# Shaping a minibinder against a Staphylococcaceae protein

Our target is a putative DNA binding 3-demethylubiquinone-9 3-methyltransferase domain protein from Staphylococcaceae, or possibly one domain of it. The site spans β-strands bearing both hydrophobic and polar side chains, beside a partly helical stretch rich in charges.

Here is the target: MDFQVSPYFLITENADGLKRLYEELFGAKTLYIQRIKDRPTDKQLNIDEKDLSKIDQCVLQFGDIKIMIADDTEGLPITQGNNVSLCITFDHVEETKSVYNQLIDKGSEVLKAFSPEFYTEGYGYVKDPYGISLHLFTKRKD

And here is our starting 73-residue minibinder: GVEILSAFVKDDPDDEDLGYVYAFVELSDDDNDFDFNFSADLNKKTGKISSKGEFENPDDLERVIEAAEKYLQ

Folding the sequences together gives this model.
Amino acid sequence: MDFQVSPYFLITENADGLKRLYEELFGAKTLYIQRIKDRPTDKQLNIDEKDLSKIDQCVLQFGDIKIMIADDTEGLPITQGNNVSLCITFDHVEETKSVYNQLIDKGSEVLKAFSPEFYTEGYGYVKDPYGISLHLFTKRKD
Amino acid sequence: GVEILSAFVKDDPDDEDLGYVYAFVELSDDDNDFDFNFSADLNKKTGKISSKGEFENPDDLERVIEAAEKYLQ
């Protein structure tokens, strides 16, 4: 059985902001994007002009994986939890610390402050400004 | 390459010449592949699809449109 897995992030508002944050901090790359304005004609009826730029589907290359990002265009109740997260591992502690600090500077919540641990030279745990929980690890040295 | 994994057409209830394509598409190259949902207007009289979706490589829009048009023949 062959299959692929991609995390799917449904954002209360400003999925573009999340996309740009990850492009800036992680070198993520937008592979495909469809906005409300790009929908088939029958699906654009009764849409306010201010909402036309909202993201229906964005495929983002994020390190070795693809993640999917969308605005909550249906108005679903969304709860930002902490039981699902991304684990991101950098080769060098300086990279981990730099990304951690930039995430904090851009409004992330500190869940665990950056520090060395017995299993890594540097680890931090944050919730980004869009509600995505991120464990930031440094690769163990051989 | 572009592969249409599945597709269907929804008819417009008021215009017999107009339809809406919904496709699940795989786009691949030497380094990457990914699947995505593609949707667009279909002119049922001509068989032509028009879409405004944006790809990293702009040439991929035409490749996806051509693959979907062929799949629906």

All the structures and binding outcomes are computed predictions, and none has been measured. Each step modifies the parent sequence, meaning the best design so far.

## p.Lys10Gln/p.Ser39Asn

We begin with p.Lys10Gln/p.Ser39Asn, and the modelled interaction gets weaker. On the binder's first strand, neutral glutamine gives up lysine's salt bridge to target Asp42. On the third, asparagine loses serine's hydrogen bond to target Gln34 and most of its contact with Pro40. Either loss could matter, and we keep the starting design.

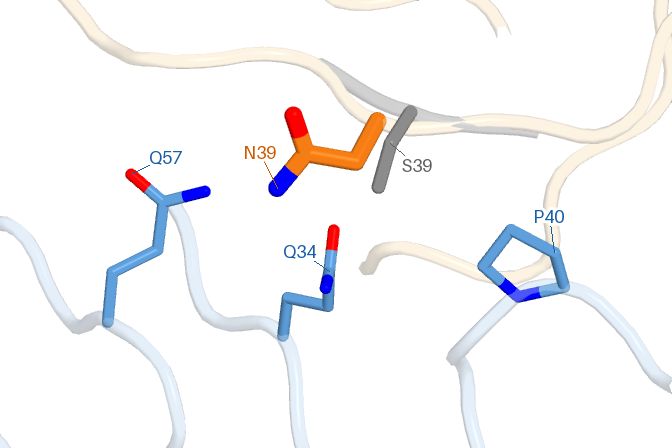
Here is p.Ser39Asn, with the old side chain gray, the new one orange, and target Gln34, Pro40 and Gln57 blue. In every panel, a dashed line is a polar contact in that particular model; the text counts only contacts that most of the models share.

## p.Phe34Glu/p.Glu56Gln

With p.Phe34Glu/p.Glu56Gln, the modelled interaction becomes far weaker, and the binder cannot be placed reliably. In the parent sequence, third-strand Phe34 nestles among target Leu31, Tyr32, Val59 and Lys66, while loop residue Glu56 forms a salt bridge with target Lys29. A charge probably suits that largely hydrophobic patch poorly.

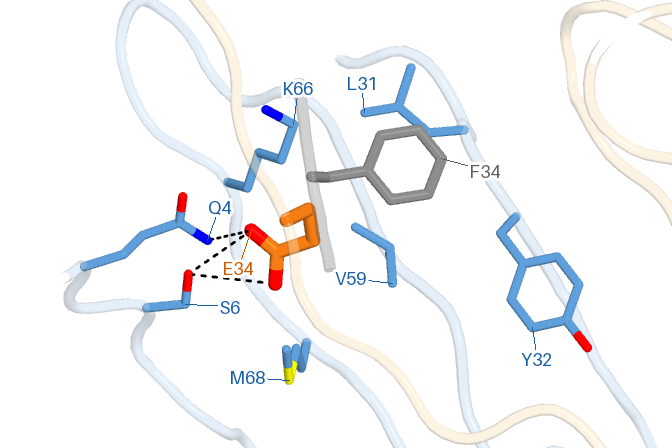
We see p.Phe34Glu among target Leu31, Tyr32, Val59 and Lys66.

## p.Tyr22Lys/p.Phe55His

Next, p.Tyr22Lys/p.Phe55His greatly weakens the modelled interaction. Beforehand, the binder's second-strand Tyr22 only grazes the target, and its loop residue Phe55 rests against target Tyr32. The more polar histidine may pack less well, but the variant's placement is too uncertain to tell.

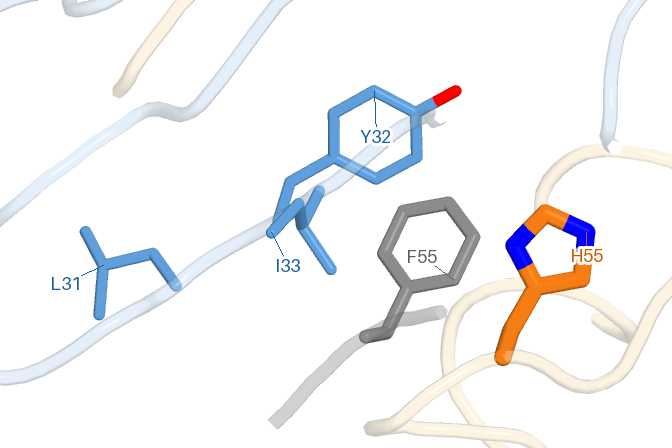
Overlaid on the parent's pose, p.Phe55His appears beside target Leu31, Tyr32 and Ile33.

## p.Tyr20Asn/p.Ala40Trp

The substitutions p.Tyr20Asn/p.Ala40Trp give a weaker modelled interaction. Binder Trp40 hydrogen-bonds to target Tyr32 and Gln34, where alanine made little contact, but shortening second-strand Tyr20 removes its packing against target Pro40 and Asp42. The binder also shifts and loses its Lys10 salt bridge, so the losses seem to outweigh the gains.

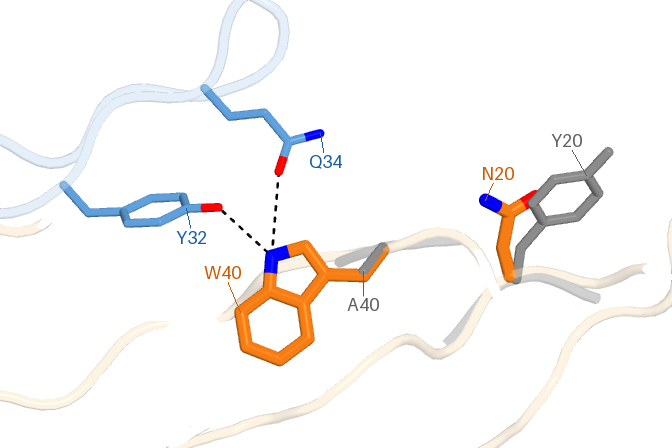
We view p.Tyr20Asn/p.Ala40Trp with target Tyr32 and Gln34, the old binder superimposed on the new pose.

## p.Lys52Ser/p.Glu54Trp

With p.Lys52Ser/p.Glu54Trp, the modelled interaction gets stronger. In the binder's loop, Ser52 hydrogen-bonds to target Asp38, which lysine simply leaned against. Trp54 keeps the backbone hydrogen bond to target Ile33 and spreads its broad ring over Thr30 through Ile33. Both substitutions plausibly help, and this becomes our parent sequence.

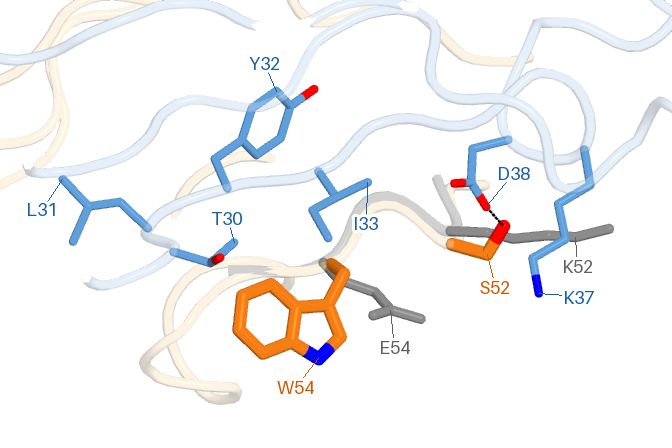
Here p.Lys52Ser/p.Glu54Trp appears with target Thr30 through Ile33, Lys37 and Asp38.

## p.Phe36Trp/p.Trp54Ile

The modelled interaction is much weaker after p.Phe36Trp/p.Trp54Ile. On the binder's third strand, Trp36 retains phenylalanine's contact with target Tyr32 and adds Gln57. Binder Ile54 keeps the backbone bond but packs against target Ile33 alone, suggesting that hydrophobicity cannot replace the ring's reach.

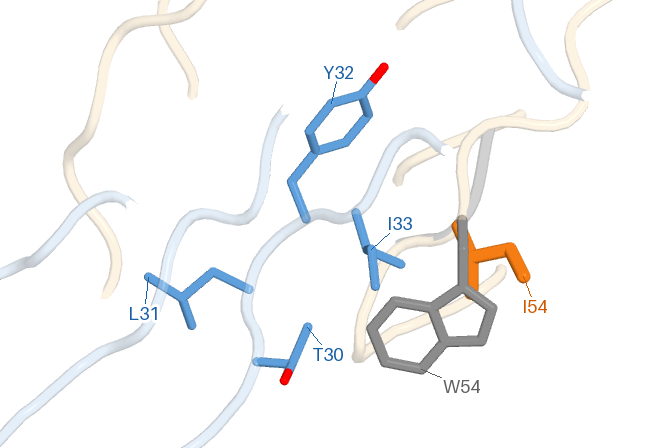
This view shows p.Trp54Ile along target Thr30 through Ile33.

## p.Phe34Tyr/p.Phe36Asn

Now take p.Phe34Tyr/p.Phe36Asn: the modelled interaction weakens sharply. Binder Tyr34 gains a hydrogen bond to target Leu31's backbone but stops packing against Tyr32 and Val59. Binder Asn36 still meets target Tyr32 and bonds to Gln57. New hydrogen bonds apparently cannot repay the lost hydrophobic fit.

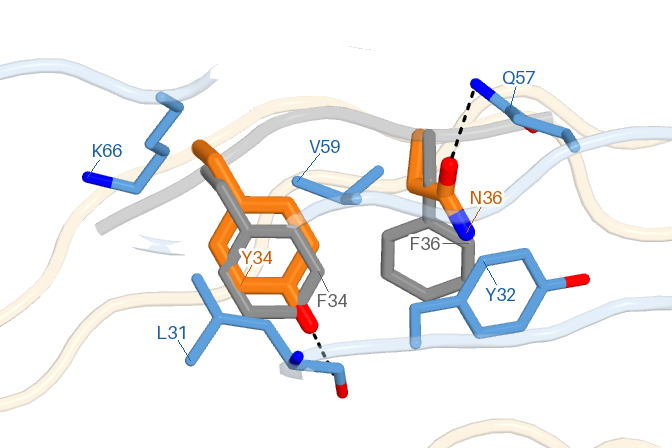
Target Leu31, Tyr32, Gln57, Val59 and Lys66 surround p.Phe34Tyr/p.Phe36Asn.

## p.Phe36Asp/p.Asp41Pro

After p.Phe36Asp/p.Asp41Pro, the modelled interaction is far weaker, with no dependable binding geometry. The parent's Phe36 lies against target Tyr32, and its third-strand Asp41 hydrogen-bonds to target Thr41's side chain and backbone. The substitutions remove both ring and carboxylate, and proline may also distort the strand.

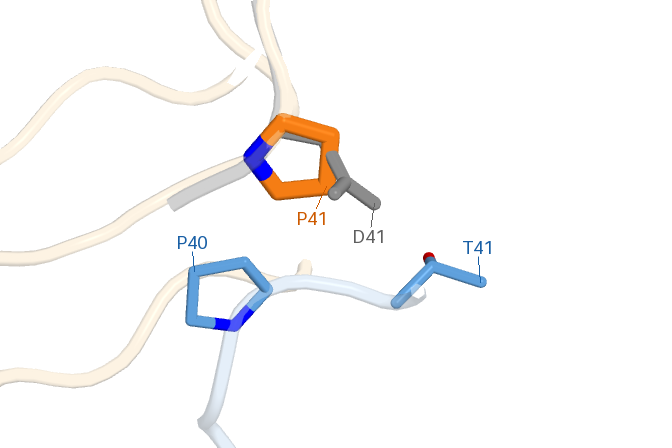
Placed on the parent's pose, p.Asp41Pro is shown with target Pro40 and Thr41.

## p.Lys10Leu/p.Asp41Leu

Introducing p.Lys10Leu/p.Asp41Leu makes the modelled interaction much weaker. Binder Leu10 loses the salt bridge to target Asp42, and Leu41 keeps contact with target Pro40 but forfeits the hydrogen bonds to Thr41. This end of the site seems to prefer polar partners.

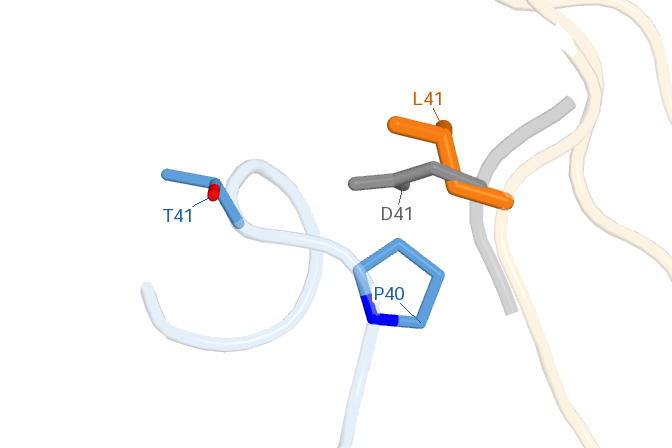
We see p.Asp41Leu beside target Pro40 and Thr41.

## p.Asp35Val/p.Ser39Val

The step p.Asp35Val/p.Ser39Val weakens the modelled interaction greatly. Third-strand position 35 only brushes the target with either residue. Binder Val39 packs against target Gln34 and Pro40 but lacks serine's hydroxyl for bonding to Gln34. These modest changes don't fully explain so large a drop.

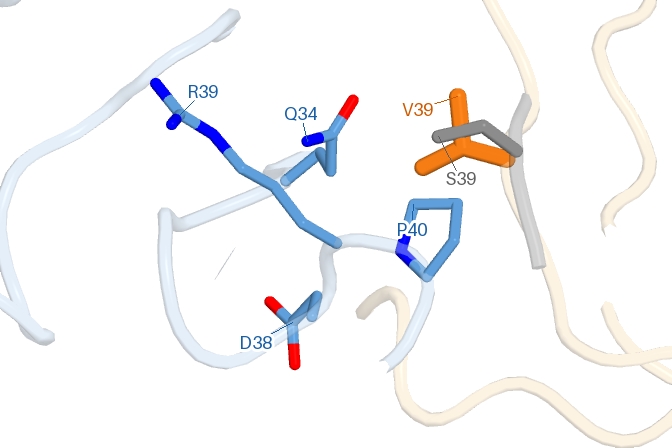
Here is p.Ser39Val with target Gln34, Asp38, Arg39 and Pro40.

## p.Phe34Leu/p.Phe38Glu

For p.Phe34Leu/p.Phe38Glu, we get a far weaker modelled interaction and no trustworthy placement. Leucine may underfill the space binder Phe34 occupies. Third-strand Phe38 only skims target Tyr32 and Gln34, though a charge there could disturb the interface or the binder's own fold.

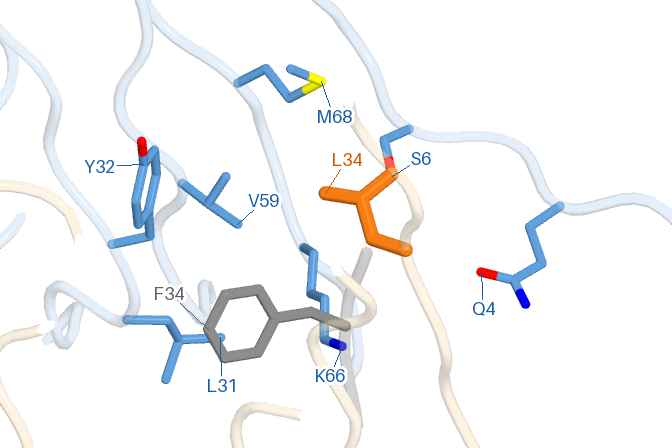
Target Leu31, Tyr32, Val59 and Lys66 frame p.Phe34Leu.

## p.Asp35Phe/p.Gly53Val

The step p.Asp35Phe/p.Gly53Val strengthens the modelled interaction. Both binder positions hardly reach the target in the parent sequence. Now Phe35 packs against target Gln4, and loop residue Val53 against target Tyr32, Gln34 and Asp38. Filling unused space is a likely explanation, and we carry both substitutions forward.

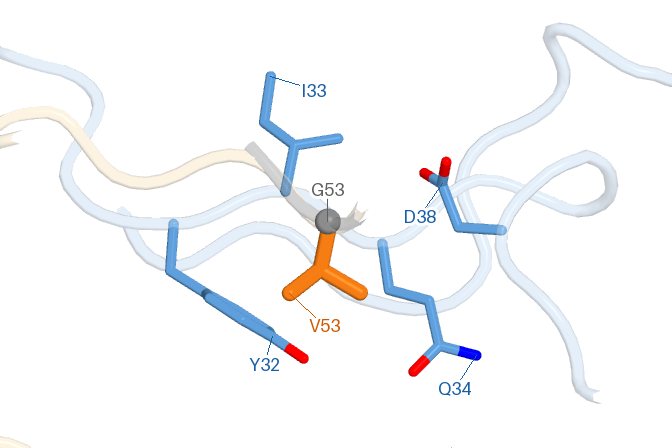
This view shows p.Gly53Val near target Tyr32, Ile33, Gln34 and Asp38.

## p.Lys44Leu/p.Glu56Tyr

With p.Lys44Leu/p.Glu56Tyr, the modelled interaction is essentially unchanged. Binder loop position 44 has no lasting target contact either way. Tyr56 loses the salt bridge to target Lys29, yet preserves the packing against Lys29 and Leu31 and the backbone bond to Leu31. The parent sequence stays.

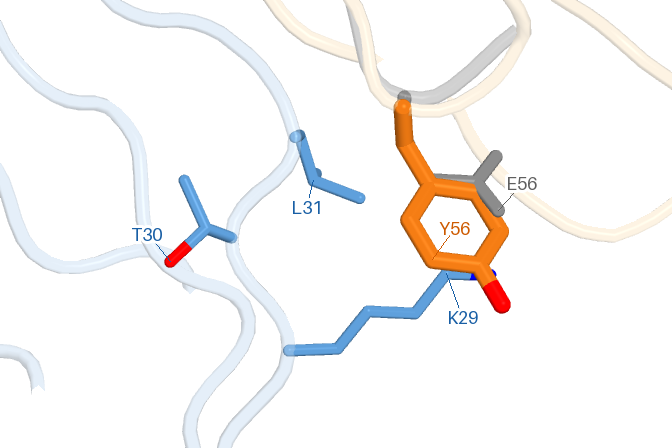
Here p.Glu56Tyr sits beside target Lys29, Thr30 and Leu31.

## p.Phe8Arg/p.Glu56Tyr

The modelled interaction holds about level with p.Phe8Arg/p.Glu56Tyr. Neither residue at first-strand position 8 steadily engages the target, and binder Tyr56 behaves as before. Together, these steps suggest that the salt bridge to target Lys29 is dispensable. Neither substitution is kept.

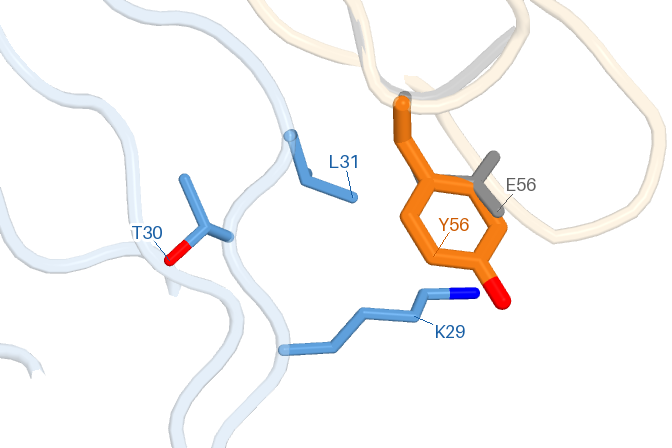
Target Lys29, Thr30 and Leu31 accompany p.Glu56Tyr in this variant.

## p.Phe36Leu/p.Ser52His

Next comes p.Phe36Leu/p.Ser52His, and the modelled interaction gets far weaker. Binder Leu36 still touches target Tyr32, though without an aromatic face, while the bulkier His52 loses serine's hydrogen bond to target Asp38. We cannot separate their effects.

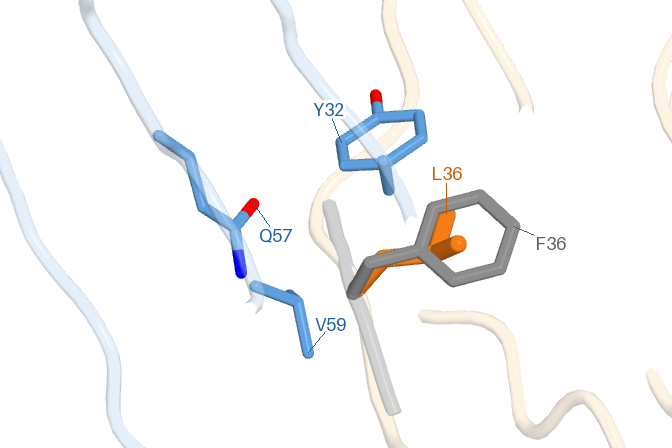
We see p.Phe36Leu with target Tyr32, Gln57 and Val59.

## p.Phe36Tyr/p.Phe55Ser

Under p.Phe36Tyr/p.Phe55Ser, the modelled interaction weakens sharply. Binder Tyr36 maintains packing against target Tyr32, but the small Ser55 loses it, as does binder Phe34. The aromatic cluster around that target tyrosine appears to loosen.

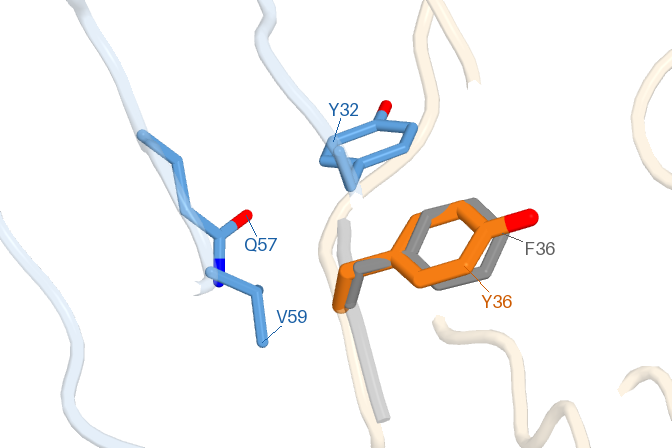
Here is p.Phe36Tyr near target Tyr32, Gln57 and Val59.

## p.Ser39Thr/p.Ser52Gly

The pair p.Ser39Thr/p.Ser52Gly leaves the modelled interaction weaker. In this parent sequence, Ser39 only packs against target Pro40, and threonine adds a hydrogen bond to Gln34. Binder Gly52, however, loses the bond to target Asp38 and may make the loop floppier, perhaps outweighing that gain.

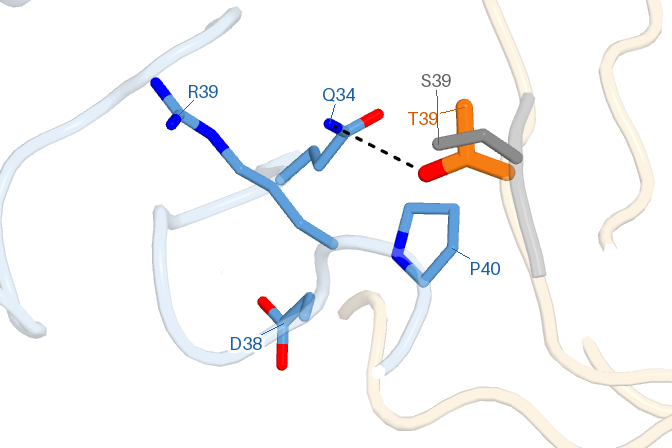
Target Gln34, Asp38, Arg39 and Pro40 appear around p.Ser39Thr.

## What this target wants

Our best design carries p.Asp35Phe/p.Lys52Ser/p.Gly53Val/p.Glu54Trp. Its interface is predicted with confidence, and its modelled interaction is far stronger than at the start.

Here is its sequence: GVEILSAFVKDDPDDEDLGYVYAFVELSDDDNDFFFNFSADLNKKTGKISSSVWFENPDDLERVIEAAEKYLQ

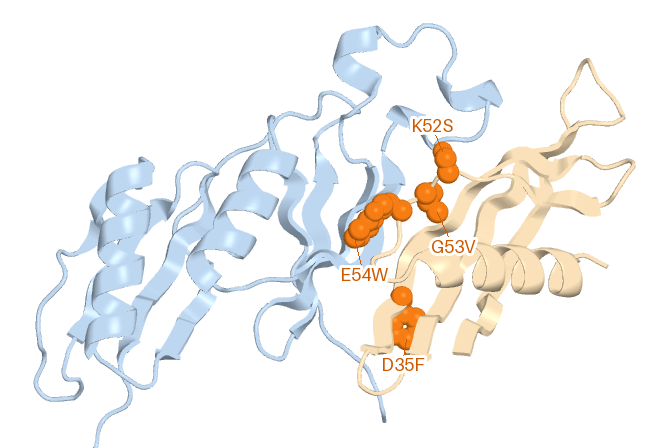
The whole complex shows the target in pale blue and the binder in pale orange, with substituted side chains as orange spheres.

So what should we take away? The predictions favor hydrophobic binder side chains around target Tyr32: phenylalanines at 34, 36 and 55, valine at 53 and a broad tryptophan at 54, with Phe35 reaching target Gln4. Backbone hydrogen bonds from binder positions 37, 54 and 56 line this core.

Toward the helical stretch, they favor polar matches, pairing binder Lys10 with target Asp42, binder Asp41 with target Thr41, and binder Ser52 with target Asp38. Nearby, binder Tyr20 and a small Ser39 rest against target Pro40. Binder positions 8, 44 and 56 look more tolerant.

They disfavor replacing the core aromatics, even with similar residues, or trading the polar contacts for greasy ones. Because every step pairs two substitutions, each single-position preference remains an inference.